Sequence variants of a minibinder against purine-nucleoside phosphorylase

The target was purine-nucleoside phosphorylase from Bacillota.

Target sequence: MSGHAGRFVIGSLEGKSVIAMQGRFHFYEGYPMSDVVLPVQVMADLGAKTLIVSNAAGGVNTNFSPGDLMLIDDHINHMHSHPLIGPNDDTIGPRFPDMSTAYDRAYKQLAKQEAEKLGLQLKEGVYVGTTGPTYETPAEVRMFRTLGADAVGMSTVPEVIVAVHRNMRVLGISCISNAAAGILDQPLSHEEVIETTNEVKGNFLTLVRAIVRSI

Starting binder sequence: MRRLRITREGNVIRIDYDGEVTEFRLVPGTPLIGLIASPEDVRELFEDHPTERTRAKAVVEFKPSDDVR

Folding the sequences together gives this model.
């Protein structure tokens, strides 16, 4: 349902206080960037200093498979838009934010340690954000790989930009739902996609709980 | 247009959506963590299997066109 209401769930998770945005306002739905990032602005206003962000993404790296969890090392903004365009409020964050360590190094180490304890393989790589709503063409997938992307999706980059602007530490995880166009000769069957999604979900939820417990 | 105010005083988050007020007390001594995940993942993390250490305390629905602050 387009234009669906946003939903915050606020409570405790593994003994920690959490404000969760249940779903997203996506740029491809026609929301301005200010709406896309509004949940993060609220989180920062309430004093959150950590953002854990997840997404579903297509695998661009040919070594990735459906069901893989990819720790986001860095991102590429290929959305041809930016949530900080316009006047800057210096009481909120800097005019020229440093994005070189947007994805917190200590949180990445923690995620890897918790994955190892759980016996989960955790990939790492670069997430490229596109606008959608179309899925990528094979030529676009090749372009993104050439640019250094390992996974592609239609979210996350605007939220991370704002989180960094608000001086939050960020941990990002992509759930690889499919191979991107042109990597496989044929699409996955409906049954394979459903089974893979269920396995990724259980592994992802288990990992998030472990990370939240340890922060 | 409705008005959503989410404020924090000490360890209490106060949510006022067009006059309907809900309050949530933060866990003392721990940071507030922001989470963005799919609707189903958030539901499963908080609502499907509540425990003493994991529980949804407040749910706030709003529209992007609402006056949020």
């Amino acid at each position: 349902m387009s234009g669906h209401a946003g939903r915050f769930v606020i409570g405790s998770l593994e003994g920690k206080s959490v404000i969760a945005m249940q779903g997203r306002f996506h740029f491809y739905e026609g929301y301005p960037m200010s709406d896309v990032v509004l949940p993060v602005q609220v989180m920062a206003d309430l004093g959150a200093k950590t953002l854990i962000v997840s997404n579903a993404a297509g695998g661009v790296n040919t070594n990735f498979s459906p069901g893989d969890l990819m720790l986001i090392d860095d991102h590429i903004n290929h959305m041809h838009s930016h949530p900080l365009i316009g006047p800057n409020d210096d009481t909120i964050g800097p005019r020229f934010p440093d994005m070189s360590t947007a994805y917190d190094r200590a949180y990445k180490q923690l995620a890897k340690q918790e994955a190892e304890k759980l016996g989960l393989q955790l990939k790492e790589g670069v997430y490229v954000g596109t606008t959608g709503p179309t899925y990528e063409t094979p030529a676009e997938v090749r372009m993104f790989r050439t640019l250094g992307a390992d996974a592609v999706g239609m979210s996350t980059v605007p939220e991370v930009i704002v989180a960094v602007h608000r001086n939050m530490r960020v941990l990002g995880i992509s759930c690889i739902s499919n191979a991107a166009a042109g990597i496989l000769d044929q699409p996955l069957s409906h049954e394979e996609v459903i089974e893979t999604t269920n396995e990724v979900k259980g592994n992802f939820l288990t990992l998030v709980r472990a990370i939240v417990r340890s922060i | 247009m409705r008005r959503l105010r989410i404020t924090r005083e000490g360890n209490v988050i106060r949510i006022d959506y067009d006059g309907e007020v809900t309050e949530f007390r933060l866990v003392p001594g721990t940071p507030l963590i922001g989470l963005i995940a799919s609707p189903e993942d958030v539901r499963e993390l908080f609502e499907d299997h509540p425990t003493e250490r994991t529980r949804a305390k407040a749910v706030v629905e709003f529209k992007p066109s609402d006056d949020v602050r």

Nothing here was measured in the lab; all structures and binding outcomes are computational predictions.

The first mutant carried A56→Y, in a binder loop, and the predicted call was no real effect on binding. Alanine had only grazed target V9, I10 and G11, and tyrosine did no more than brush the last two. Nearby, binder T54 lost its hydrogen bond to the backbone of target E14, and binder K57 came away from target G11. The large ring apparently found no surface to bury itself against. The starting sequence remained the parent, meaning the best design so far, on which the next mutant was built.

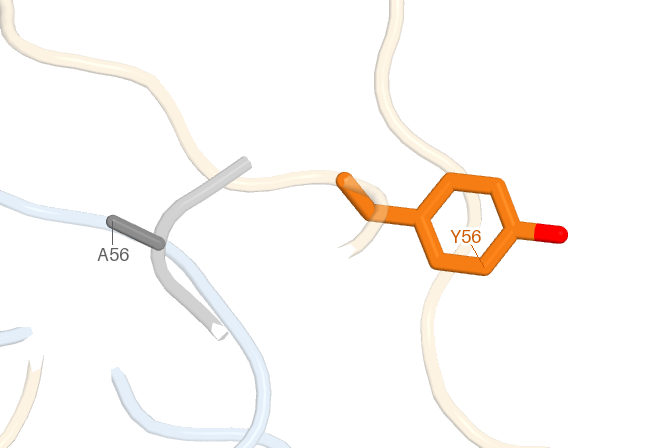
A56→Y with the old binder laid onto the new pose, the old side chain gray and the new one orange; target residues, blue in close-ups, were too distant to be drawn here. The close-ups each come from a single predicted structure, whose polar contacts are dashed; the text follows the consensus of the predictions, so the two can differ.

Against the target, F46→M in the binder's helix made for a better predicted binder. Phenylalanine had rested against target V9, G11, S12, L13 and V18, and methionine kept all of these except S12. Binder L45 also reached target V208, and binder V60 settled against target F8, although hydrogen bonds from binder I36 to target S54 and from binder R53 to target E14 were lost. A plausible reading is that this largely hydrophobic patch accommodated a flexible chain more easily than a rigid aromatic ring. This mutant became the parent.

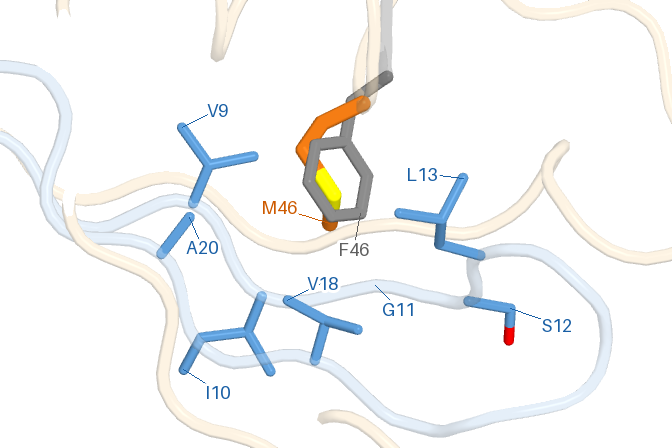
F46→M among target V9, I10, G11, S12, L13, V18 and A20.

The R43→T variant, also in the helix, brought neither gain nor loss in predicted binding. Arginine had hardly met target Q22, whereas threonine formed a hydrogen bond with it. The backbone of binder I36 recovered its bond to target S54, but binder E40 lost its salt bridge to target K201. Polar contacts compete with water, so exchanging them often yields little, which may have been the case here. The parent kept R43.

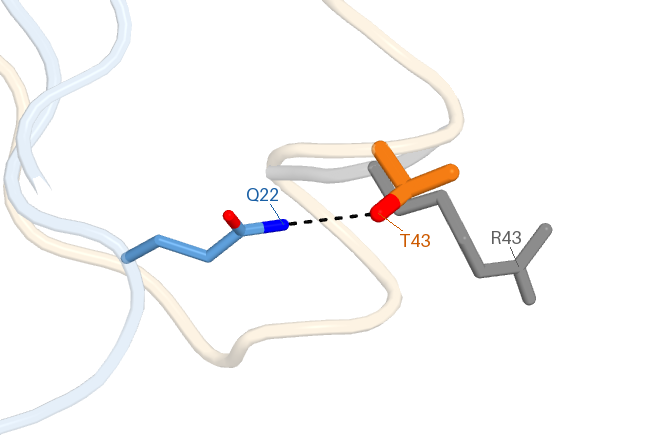
R43→T beside target Q22.

Predicted affinity after F24→L, in the binder's third strand, together with L32→K, in the following loop, turned out lower. Binder F24 had touched target I10 and G11, and leucine held only I10. Binder L32 had nestled among target S17, V18, I19, L46 and A48; lysine gave up that packing and instead made backbone hydrogen bonds with target S17, K49 and T50. The binder's first strands rearranged their contacts too: R8 let go of target L46 and I6 of target F8, while L4 and I6 met target V42 and I13 met target L46. Putting a charge into a mostly greasy site seemed a likely cost, but neither replacement was tested alone. Both were discarded.

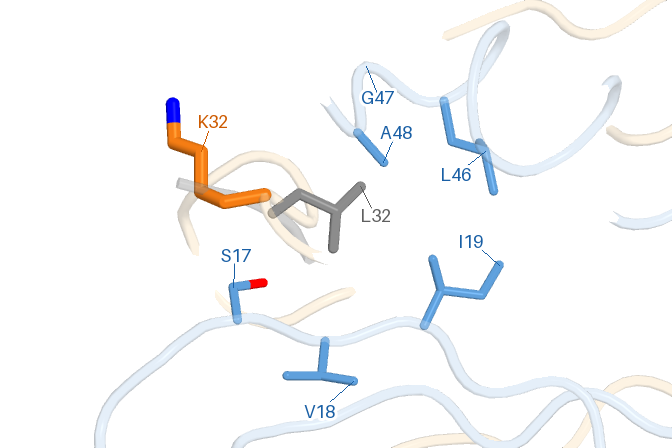
L32→K with target S17, V18, I19, L46, G47 and A48.

The binder with L35→E in its fourth strand and V59→M in its fifth was a far weaker predicted hit than the parent. Binder L35 had lain against target V18, A20 and I52 while its backbone paired with target I19 and M21, and binder V59 had contacted target R7 and V9. The mutant could not be placed reliably on the target, so there were no new contacts to compare. Burying a carboxylate among hydrophobic strand residues would be expensive, which made glutamate the chemical suspect, though this pair alone could not assign the blame. The parent stayed as it was.

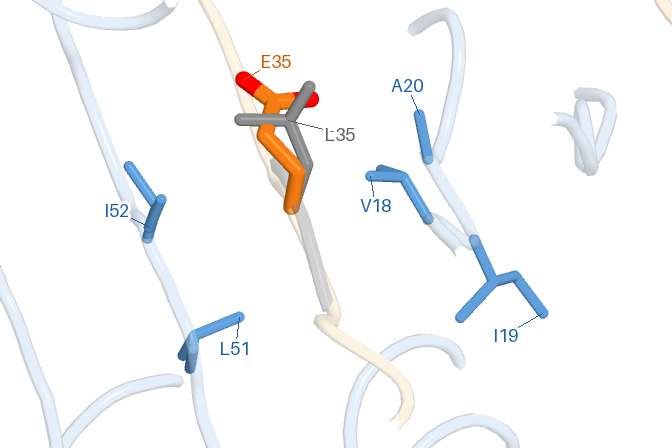
L35→E with target V18, I19, A20, L51 and I52.

Next came V27→Q in a binder loop with M46→L in the helix, and the prediction was essentially unchanged binding. The backbone of binder V27 had hydrogen-bonded to target S17, which glutamine only skimmed. Leucine at binder position 46 kept target V9 and L13 but lost target G11 and V18. Elsewhere, binder A37 and R53 gained backbone bonds to target M21 and E14 respectively, and binder E47 reached target V9, while binder V60 stopped packing against target F8. The result fitted the idea that position 46 suited a nonaromatic hydrophobic residue, though the two replacements could have offset each other. Neither was carried forward.

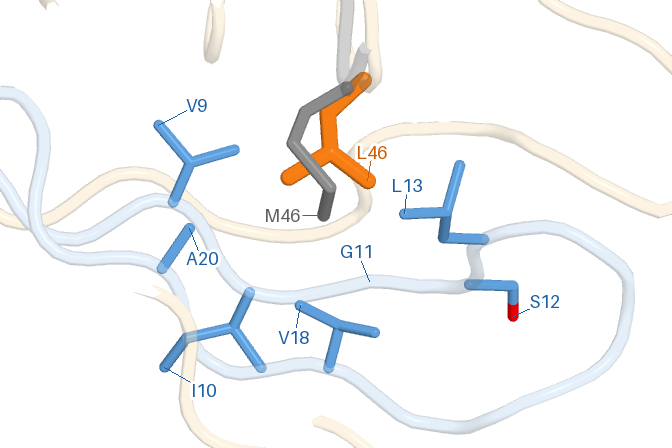
M46→L in the binder, surrounded by target V9, I10, G11, S12, L13, V18 and A20.

Against the target, V42→A in the binder's helix made for an equivalent binder in the prediction. Valine had touched target V9, A20 and Q22, and alanine reached only Q22. Binder P39 also lost its backbone hydrogen bond to target Q22. However, binder M46 now contacted target A20, so the flexible methionine may have filled part of the vacated space. The parent retained valine.

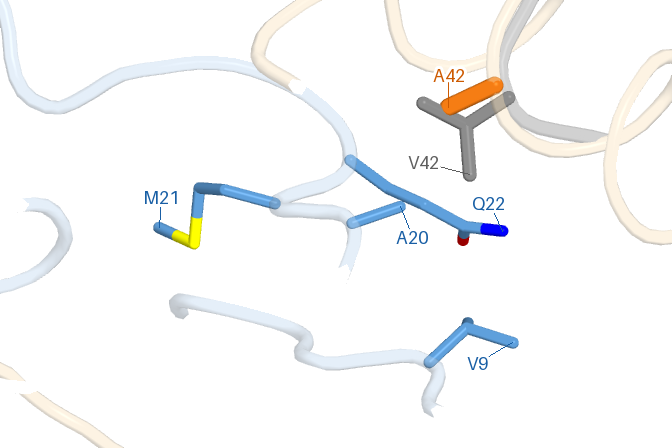
V42→A in the binder, next to target V9, A20, M21 and Q22.

The F62→K variant, in the binder's fifth strand, was one to drop, as it was predicted to bind worse. Phenylalanine had packed against target G6, F8 and F25 and paired its backbone with G6, whereas lysine made no lasting contact. The strand's other interactions shifted as well: the backbone bond to target I10 passed from binder A58 to A56, and binder V59 lost target R7 and V9. Binder I36 regained its bond to target S54. The ring had probably anchored this end of the strand on an aromatic patch, a job poorly suited to a charged chain.

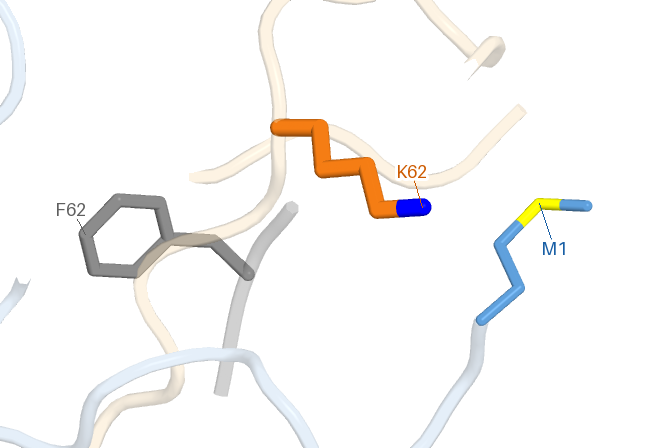
F62→K with the old binder laid onto the new pose and target M1 drawn.

Computed affinity following I6→L, in the binder's first strand, turned out higher. Isoleucine had contacted target F8 and L46; leucine kept both and added target V42. Binder I13, on the next strand, also came to rest against target L46. Leucine and isoleucine are the same size, so the benefit probably came from shape, with a branch farther from the backbone fitting better against the hydrophobic face of the target helix. This mutant, carrying both L6 and M46, became the parent.

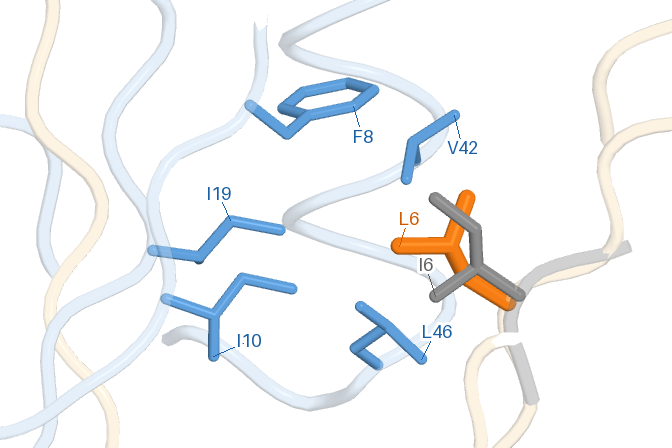
I6→L with target F8, I10, I19, V42 and L46.

The binder with S38→G, in the loop just before its helix, was predicted to be a comparable hit to the parent. Serine and glycine alike made only glancing contact with target Q22, G23 and S54. Binder P39 slipped off target G23, and binder E44 lost a backbone hydrogen bond to target R209. The serine hydroxyl seemed to contribute little, and the extra backbone freedom of glycine brought no evident benefit. Serine stayed.

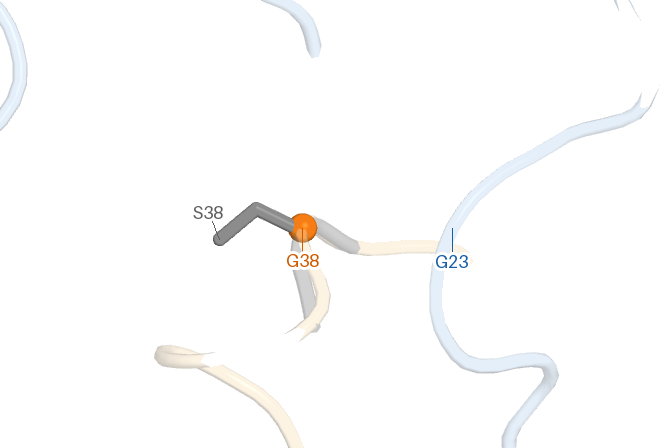
S38→G near target G23.

The next mutant combined F24→V in the third strand with D67→I in the binder's tail, and the predicted call was enhanced binding. Binder F24 had covered target I10, G11 and S17, of which valine kept only I10. Binder D67 had had no stable partner, whereas isoleucine packed against target L38, taking over from binder V68. Binder E47 gained a hydrogen bond to target Q22, binder F62 met target R7 and binder P64 met target D35, while binder L6 lost target F8. A hydrophobic residue in place of an acid may have seated the tail better on the target helix, but the effects of the two replacements were not separated. Both went into the new parent.

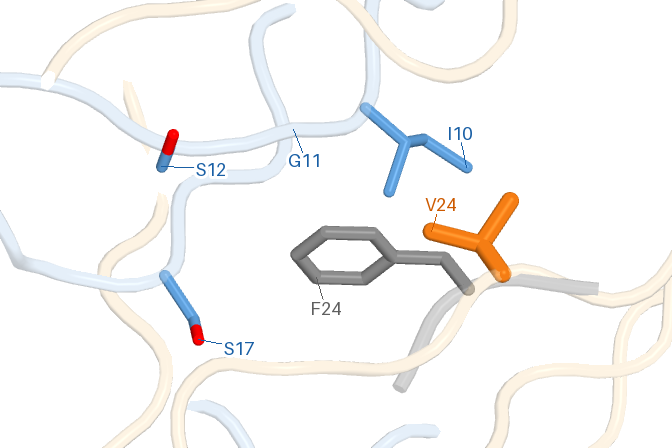
F24→V with target I10, G11, S12 and S17.

Against the target, R53→L in a binder loop left the modelled binding much as it was. Leucine preserved the backbone hydrogen bonds to target S12, E14 and G15 and the packing against the latter two. Only the bond from the arginine side chain to the backbone of target E14 disappeared. This position appeared to work mainly through its main chain, and the replacement was not kept.

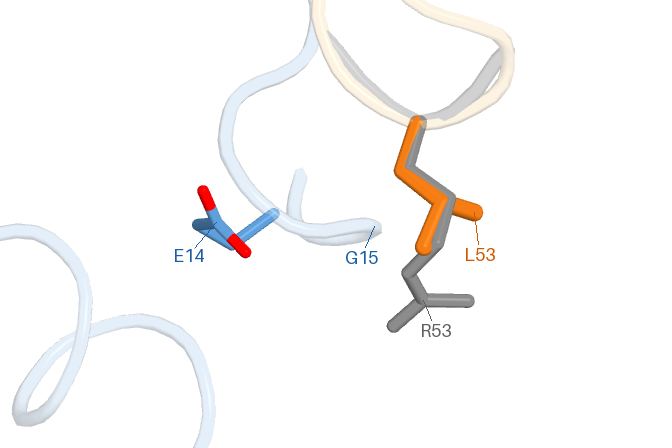
R53→L beside target E14 and G15.

The variant with S38→R before the helix and V59→M in the fifth strand gave no predicted gain and no loss. Where serine had only brushed target G23 and S54, arginine reached target T197 and hydrogen-bonded to target N198. Methionine touched target R7 and V9, just as valine had. Binder V60 and I67 gained packing against target F8 and V42 respectively, but the salt bridges from binder E40 to target K201 and from binder E61 to target R7 were lost, perhaps cancelling the gains. The parent was retained. Since V59→M was tolerated here, L35→E looked the likelier cause of the earlier large drop.

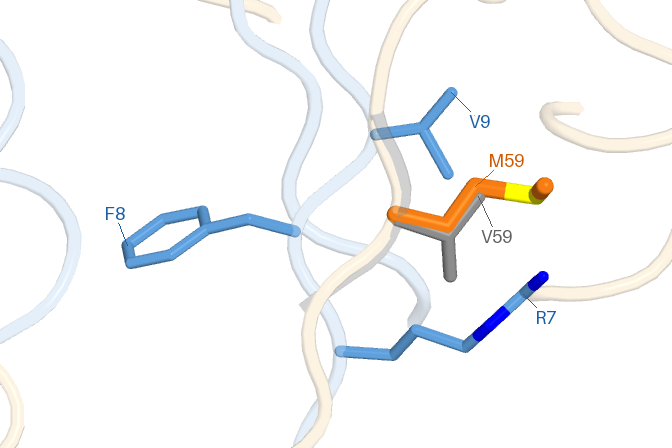
V59→M with target R7, F8 and V9.

Predicted affinity following R25→E, in the binder's third strand, turned out unchanged. Neither arginine nor glutamate held a consistent contact with the target, which probably explained why even a charge reversal went unnoticed. The parent kept R25.

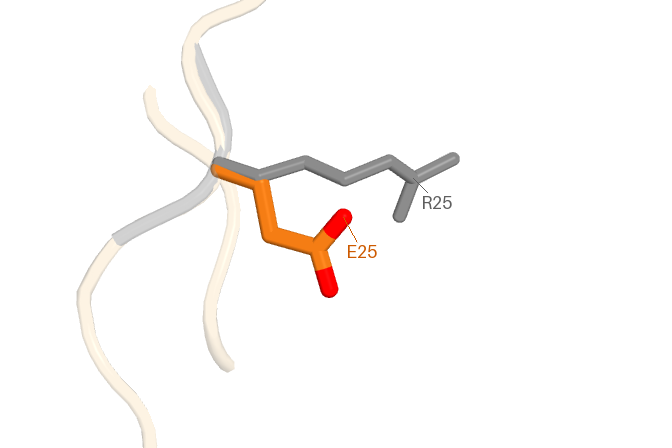
R25→E, with no target residue near enough to be drawn.

The binder with the loop replacement T54→S was a comparable hit to the parent in the computation. Like threonine, serine touched target L13 and hydrogen-bonded to the backbone of target E14. Binder I67 gained target V42, while binder L45 lost target V208. The shared hydroxyl apparently sufficed for the local interaction, with the methyl group adding little. Threonine was retained.

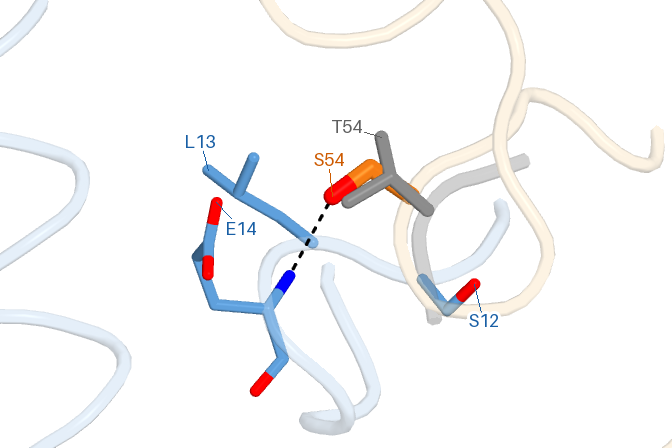
T54→S with target S12, L13 and E14.

For F62→Y, in the fifth strand, the predicted call was no appreciable change in binding. Tyrosine kept the backbone bond to target G6 and the packing against target G6, F8, M21 and F25, losing only target R7. Farther away, binder E40 lost its packing and salt bridge with target K201. Set beside the lysine mutant, this suggested that the aromatic ring mattered and that an added hydroxyl was tolerated without helping. Phenylalanine stayed.

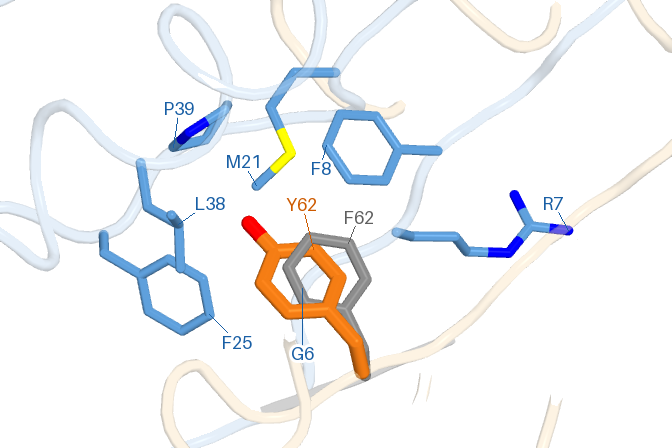
F62→Y among target G6, R7, F8, M21, F25, L38 and P39.

The best design overall carried I6→L, F24→V, F46→M and D67→I. It was predicted to bind far better than the starting sequence, and its interface was modelled with confidence.

Final binder sequence: MRRLRLTREGNVIRIDYDGEVTEVRLVPGTPLIGLIASPEDVRELMEDHPTERTRAKAVVEFKPSDIVR

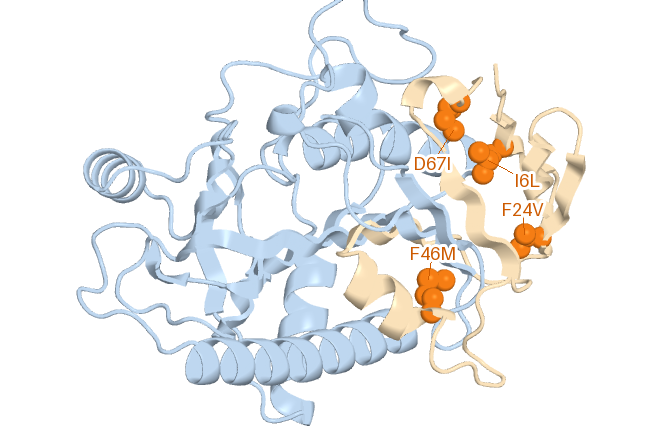
The whole final complex, with the target pale blue, the binder pale orange and the side chains that differ from the start shown as orange spheres.

Taken together, the predictions favored a binder that paired its backbone with the target's strands and backed that pairing with well-fitted hydrophobic side chains. Binder I33 to A37 hydrogen-bonded along target S17 to G23 and T50 to S54, while binder K57 to F62 ran along target G6 to I10. In and beside those segments, the favored residues were leucine at binder positions 32 and 35 and an aromatic ring, phenylalanine or tyrosine, at 62.

Around that core, the predictions preferred leucine to isoleucine at binder position 6, facing target V42 and L46. They preferred methionine to phenylalanine at binder position 46, facing target V9 and V18, with leucine tolerated there in a double mutant. Valine at binder position 24 and isoleucine at 67 were favored as a pair, contacting target I10 and L38 respectively. The replacements tried at binder positions 25, 38, 42, 43, 53, 54 and 56 made little difference, and a new side-chain hydrogen bond was no guarantee of a predicted gain. The main thing to avoid was charge at the hydrophobic anchors, seen directly at binder position 62 and inferred from double mutants at 32 and 35.